Engineer: Which surface of this VapC family toxin, a type II toxin-antitoxin protein from Gemmataceae, does the nanobody cover? Here are the sequences, each numbered sequentially rather than by an antibody scheme.

Target: MLYLLDTDTFSLYLRGHLKVLGQVINHPASDLAVPIISVEELWSGWWTATRQAKSTGQAAYAYDQLTGTINELKNWLVVSFPDPAILRYHGLQRQKLNIGGNDLKIAAIALELSAVVVTRNTRDFGRVAGLALEDWSQ

Starting nanobody: DVQLVESGGGVVQPGGSLRLSCVASGYTSDIALYGWYRQAPGKEREKVAHILTDGSTDYADSAKGRFTISRDESKNTVYLQMNSLRPEDTAAYYCRAYRLFISESYWGQGTLVTVSS

Backbone model:
């Protein structure tokens, strides 16, 4: 069974959240994945911080965060957003589910892979028909 | 390189108590989590308890109210106090340490707990 961690859940893992960390370490690495969408969100945040830094200390901190994210991702399967998932995402968009665009892309990837989305936002993801969900923060 | 050595296992009657100890040595300064796990014959290894370096704890349902995980940072030791022991608690008990950013677990050799009348 493949578990696809959304951006928020992967961020909790990186910060050492007790329950999320406990779940991650008790799953085989081969069952765990992060969507490229979540990598993009995390990277964009710290990359923006490097561009906006007003001191050498701020710049160094932002680069340290980017470096830490990359070093951790070496231990994870990162799944792409390929043509079939993009087509599914466009189909989900037409349903007008009032779900953020990046979350909807993650859902589309999960549906193509028959993966479980691991998220704290079960309300929004629950609007996507056929999507299996878990919340590892509980 | 972290080495974990468990002790404190033994034979005890139902309703009894045991305290397991796990001494950590080597480079321990960036361990994110310590835990106790157990494996009964013919069963999968399962979480008993986790403890973070900030003292936060989490327990399996089977351990809540009976078992307490704790840490003595000065002795680099993690404990599992087991009270109200039952035959179902019979298992090999393993200490685990997890280092987050290299995603590595270190395991002890295990210590046997037998609960029998």
């Amino acid at each position: 069974m493949l578990y696809l961690l959304d951006t928020d859940t992967f961020s909790l893992y990186l910060r050492g959240h007790l329950k999320v960390l406990g779940q991650v370490i008790n799953h085989p690495a081969s069952d765990l994945a992060v969507p490229i969408i979540s990598v993009e969100e995390l990277w964009s945040g710290w990359w923006t911080a490097t561009r906006q830094a007003k001191s050498t200390g701020q710049a160094a901190y932002a680069y340290d965060q980017l470096t830490g994210t990359i070093n951790e991702l070496k231990n994870w399967l990162v799944v792409s957003f390929p043509d079939p998932a993009i087509l599914r995402y466009h189909g989900l968009q037409r349903q007008k589910l009032n779900i953020g665009g990046n979350d909807l892309k993650i859902a589309a990837i999960a549906l193509e892979l028959s993966a479980v989305v691991v998220t704290r936002n079960t309300r929004d993801f629950g609007r996507v028909a056929g999507l299996a969900l878990e919340d590892w923060s509980q | 390189d972290v080495q974990l050595v468990e002790s404190g296992g033994g034979v005890v009657q139902p309703g009894g108590s045991l305290r397991l100890s796990c001494v950590a040595s080597g480079y321990t300064s960036d361990i994110a989590l310590y835990g106790w796990y157990r494996q009964a014959p013919g069963k999968e290894r399962e979480k008993v308890a986790h403890i973070l370096t900030d003292g936060s704890t989490d327990y399996a349902d089977s351990a809540k109210g009976r078992f307490t995980i704790s840490r003595d940072e000065s002795k680099n030791t993690v404990y599992l106090q087991m009270n109200s022991l039952r035959p179902e608690d019979t298992a090999a008990y393993y200490c685990r340490a997890y280092r987050l950013f290299i995603s590595e677990s270190y395991w002890g050799q295990g210590t046997l707990v037998t609960v029998s009348s």

Analyst: It covers a mostly helical patch. The target's Y13, L14, L18, L21 and I25 offer hydrophobic surface, with polar K19, N26, E72 and N75 alongside. All structures and binding effects here are computed rather than measured, so they may be mistaken.

Engineer: What does Y98E do in the binder's CDR3?

Analyst: It is predicted to weaken binding greatly. Y98 hydrogen-bonds to the target's Y13 and rests against L21 and I25, while the mutant cannot be placed reliably. Glutamate probably suits those greasy side chains poorly, bringing a charge in place of a ring.

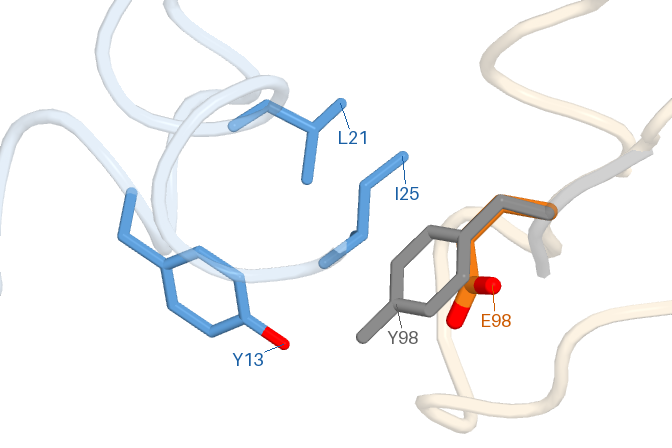
Y98E overlaid on the earlier pose near the target's Y13, L21 and I25, with the old side chain gray, the new one orange and target residues blue. Dashes in these pictures mark polar contacts in a single prediction; the text counts only contacts that most of the models share.

Engineer: And F101Y, in the same loop?

Analyst: Predicted binding is improved, making this the baseline, the design to beat. F101 only grazes the target's L14, N71, E72 and N75. Y101 hydrogen-bonds to the backbone of L14 and lies against G68, while its own backbone bonds to E72 and N75. The added hydroxyl may help seat the loop.

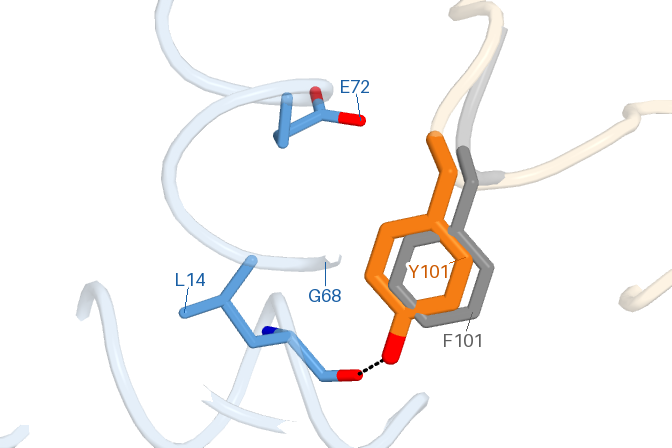
F101Y with the target's L14, G68 and E72.

Engineer: How does S103P fare, further along CDR3?

Analyst: It is computed to be strongly unfavorable. In the baseline, S103 hydrogen-bonds to the target's E72 and N75 and sits against N75. Proline has neither a hydroxyl nor a backbone NH to donate, which may be why no dependable complex emerges.

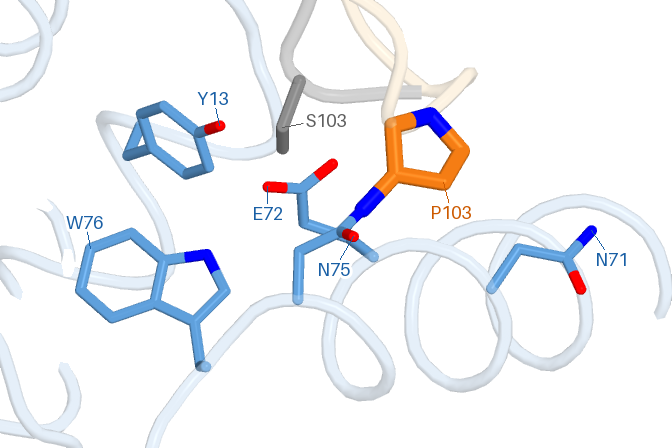
S103P with the target's Y13, E72 and N75.

Engineer: What about S103H?

Analyst: That design is far inferior by the score, and its placement is uncertain. Histidine can form hydrogen bonds, but its ring may be too bulky to reproduce serine's links to the target's E72 and N75.

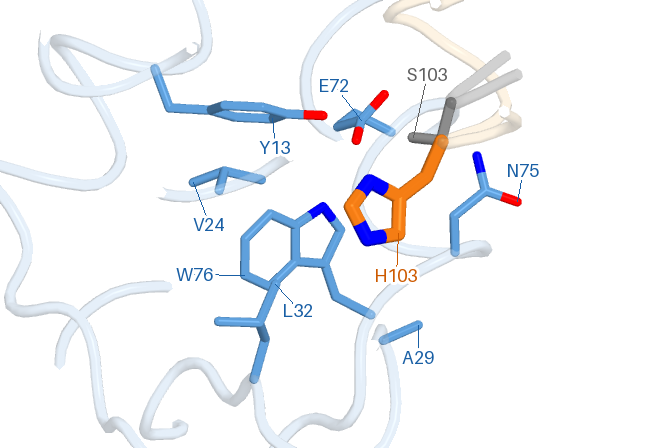
S103H with the target's Y13, E72, N75 and W76.

Engineer: What happens with L33R in CDR1?

Analyst: Predicted binding is sharply reduced, with no trustworthy arrangement of the two proteins. L33 nestles against the target's L21 and I25, and arginine would presumably push a long, charged side chain into that nonpolar contact.

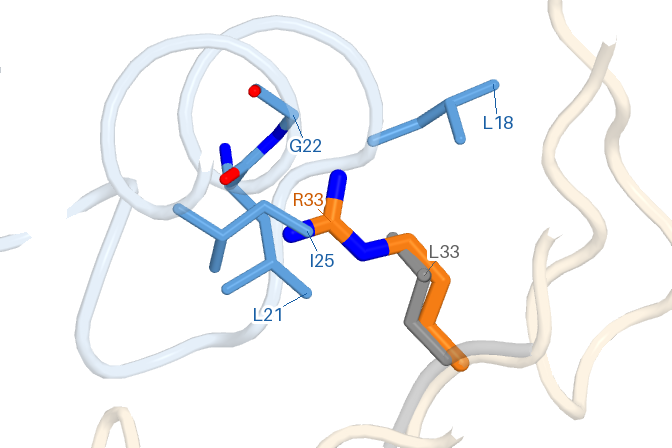
L33R overlaid on the earlier pose near the target's L18, L21 and I25.

Engineer: And S56M in CDR2?

Analyst: It is predicted to bind much worse. S56 just brushes the target's L18, and the methionine version finds no clear binding position. Methionine ordinarily suits a leucine neighbor, so the contacts do not explain this, though space may be short.

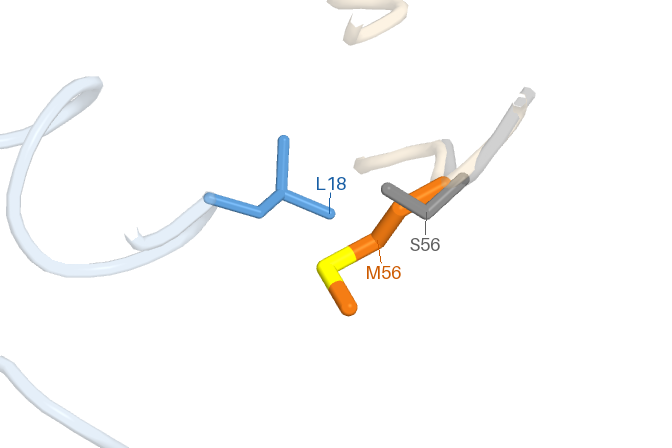
S56M overlaid on the earlier pose near the target's L18.

Engineer: Back in CDR1, how does A32L compare?

Analyst: The mutation is computed to be very unfavorable. A32 makes only glancing contact with the target's L21, and with leucine the modelled complex becomes unreliable. The extra bulk might crowd the interface or reshape the loop.

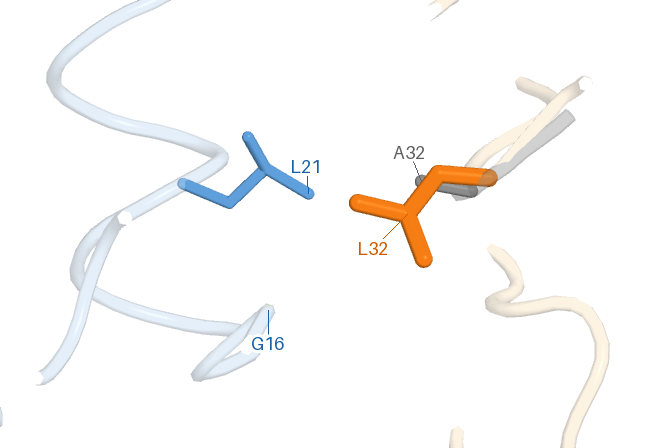
A32L with the target's G16 and L21.

Engineer: What does S103L give?

Analyst: Predicted binding is greatly reduced, with no credible docking. Leucine's side chain cannot hydrogen-bond to the target's E72 or N75. Together with proline and histidine, it suggests this spot needs something both small and polar.

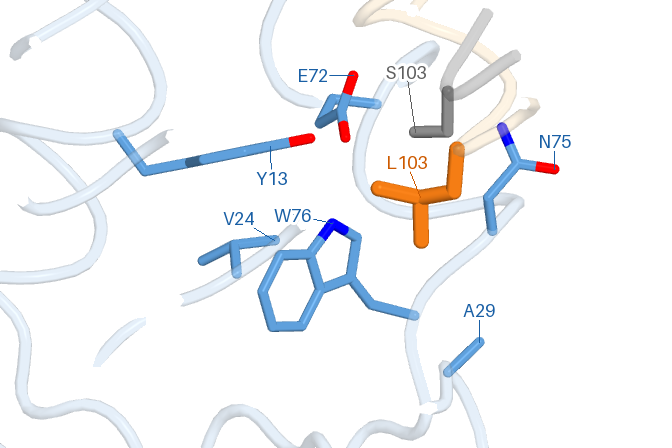
S103L with the target's Y13, E72, N75 and W76.

Engineer: How about D58Q in CDR2?

Analyst: It is predicted to weaken binding severely. D58 lies against the target's L18 and K19, forming a salt bridge with K19. The mutant's position is unresolved, plausibly because neutral glutamine gives up that charge pairing.

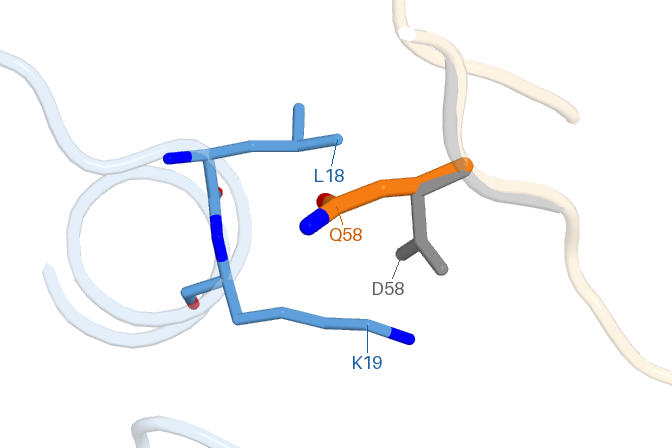
D58Q overlaid on the earlier pose near the target's L18 and K19.

Engineer: What is the effect of L100I in CDR3?

Analyst: By the score, it is far inferior. L100 leans on the target's Y13, whereas the isoleucine version has no convincing fit. Both residues are hydrophobic and the same size, so branching closer to the backbone may be the problem.

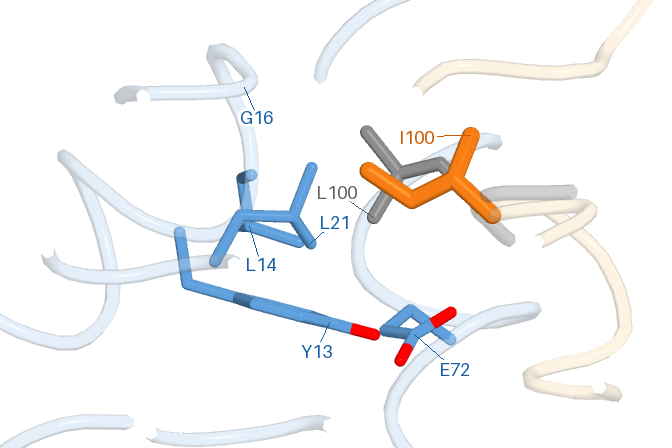
L100I with the target's Y13, L14 and L21.

Engineer: And L100F?

Analyst: This one is also predicted to bind much worse, and cannot be docked with certainty. A ring could in principle stack on the target's Y13, but it may not fit the space leucine occupies.

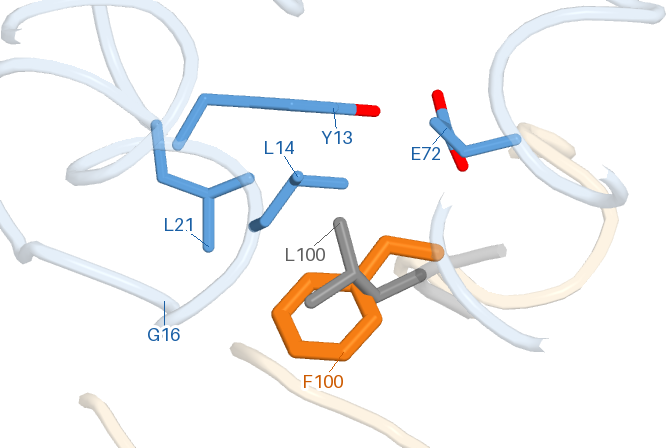
L100F overlaid on the earlier pose near the target's Y13, L14 and L21.

Engineer: What about L100W?

Analyst: Tryptophan is computed to be highly unfavorable, again leaving the complex ill-defined. All three replacements are hydrophobic, so the contact with the target's Y13 seems to depend on leucine's particular shape.

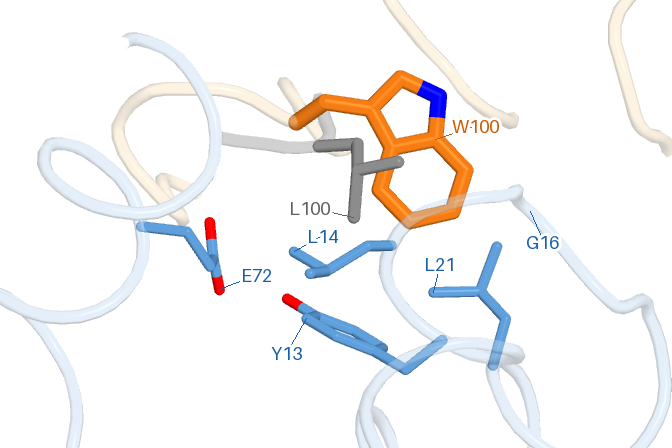
L100W with the target's Y13, L14 and L21.

Engineer: How does Y98F do?

Analyst: Predicted binding is reduced by a wide margin, with no settled pose. Phenylalanine keeps a ring for the target's L21 and I25 but lacks the hydroxyl to bond with Y13. Since glutamate also fares badly, the position appears to need ring and hydroxyl together.

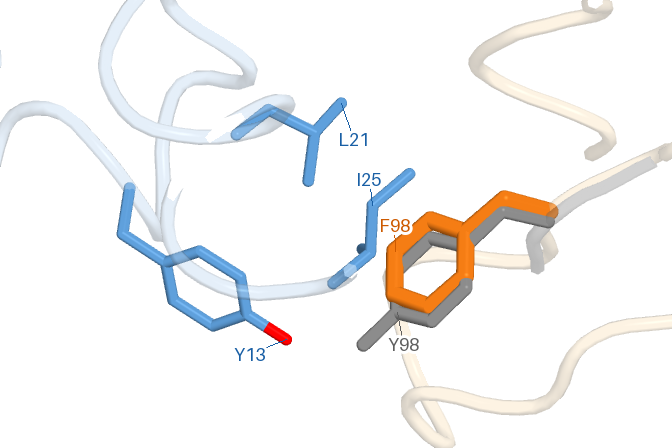
Y98F overlaid on the earlier pose near the target's Y13, L21 and I25.

Engineer: What comes of T57A in CDR2?

Analyst: It is predicted to strengthen binding greatly, and joins F101Y in the baseline. Threonine and alanine both merely skim the target's L18, so the local contacts do not account for the gain. Elsewhere, the binder's L100 regains contact with the target's L14, hinting at a subtle shift in seating.

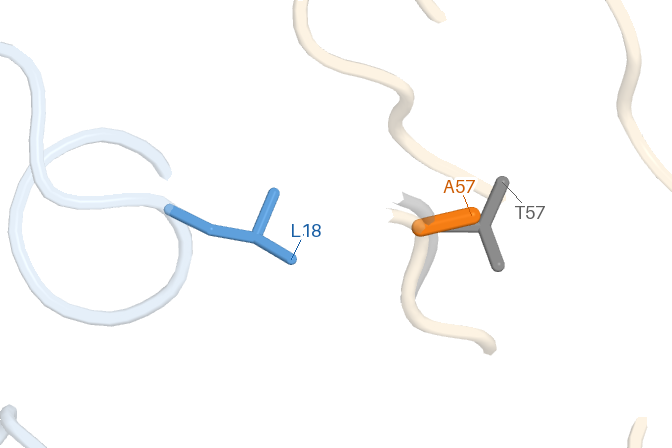
T57A with the target's L18.

Engineer: And L52V, also in CDR2?

Analyst: That design is superior by the score and becomes the baseline. Valine, like leucine, presses on the target's L18. The binder's S56 now meets L18 too, Y98 settles against Y13, and Y101 against E72. In exchange, the binder's H50 loses contact with I25, and Y101 its hydrogen bond to L14's backbone. The shorter side chain may let its neighbors move closer.

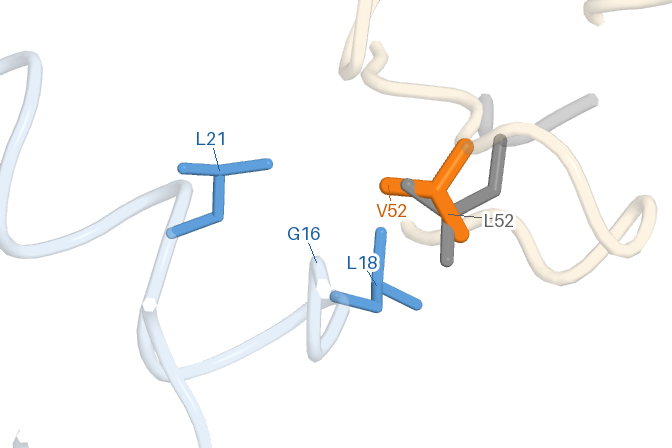
L52V with the target's G16, L18 and L21.

Engineer: What does S56G do?

Analyst: Predicted binding is essentially unchanged, so the baseline keeps serine. Glycine has only slight contact with the target's L18, and the binder's Y101 no longer rests on E72. Those contacts look dispensable. Given methionine's result on an earlier baseline, small size may matter most here.

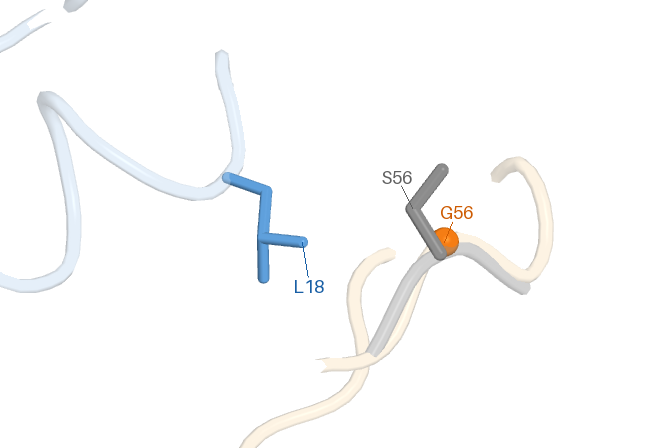
S56G with the target's L18.

Engineer: Which design is best overall?

Analyst: L52V+T57A+F101Y, which is predicted to bind far better than the starting nanobody and has a confidently modelled interface.

Final nanobody: DVQLVESGGGVVQPGGSLRLSCVASGYTSDIALYGWYRQAPGKEREKVAHIVTDGSADYADSAKGRFTISRDESKNTVYLQMNSLRPEDTAAYYCRAYRLYISESYWGQGTLVTVSS

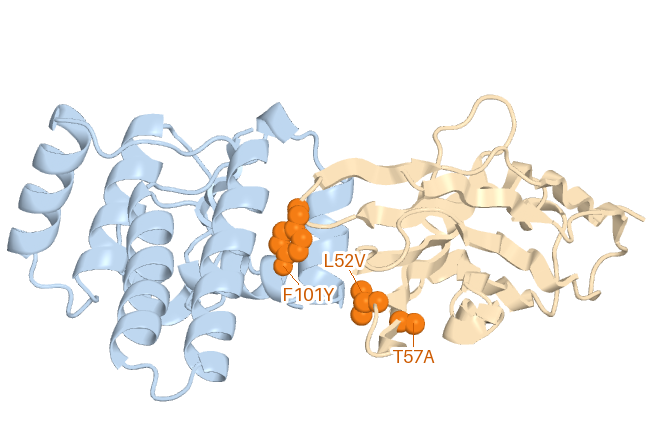
The whole final complex, with the target pale blue, the binder pale orange and the mutated side chains as orange spheres.

Engineer: So what does this target want from a binder?

Analyst: The predictions favor closely fitted hydrophobic side chains: the binder's L33 and Y98 on the target's L21 and I25, L100 on Y13 and L14, and a compact V52 on L18. Polar partners surround them, with the binder's Y98 bonding to Y13, D58 pairing with K19, and Y101's backbone and the small S103 engaging E72 and N75. The binder's framework Y37 and CDR3 R96 also hydrogen-bond to N26, though no mutation tests them.

The predictions also favor alanine at binder position 57 and tyrosine at 101. They argue against charge at 33 or 98, losing the hydroxyl at 98 or the acid at 58, reshaping L100, and larger side chains at 32, 56 or 103.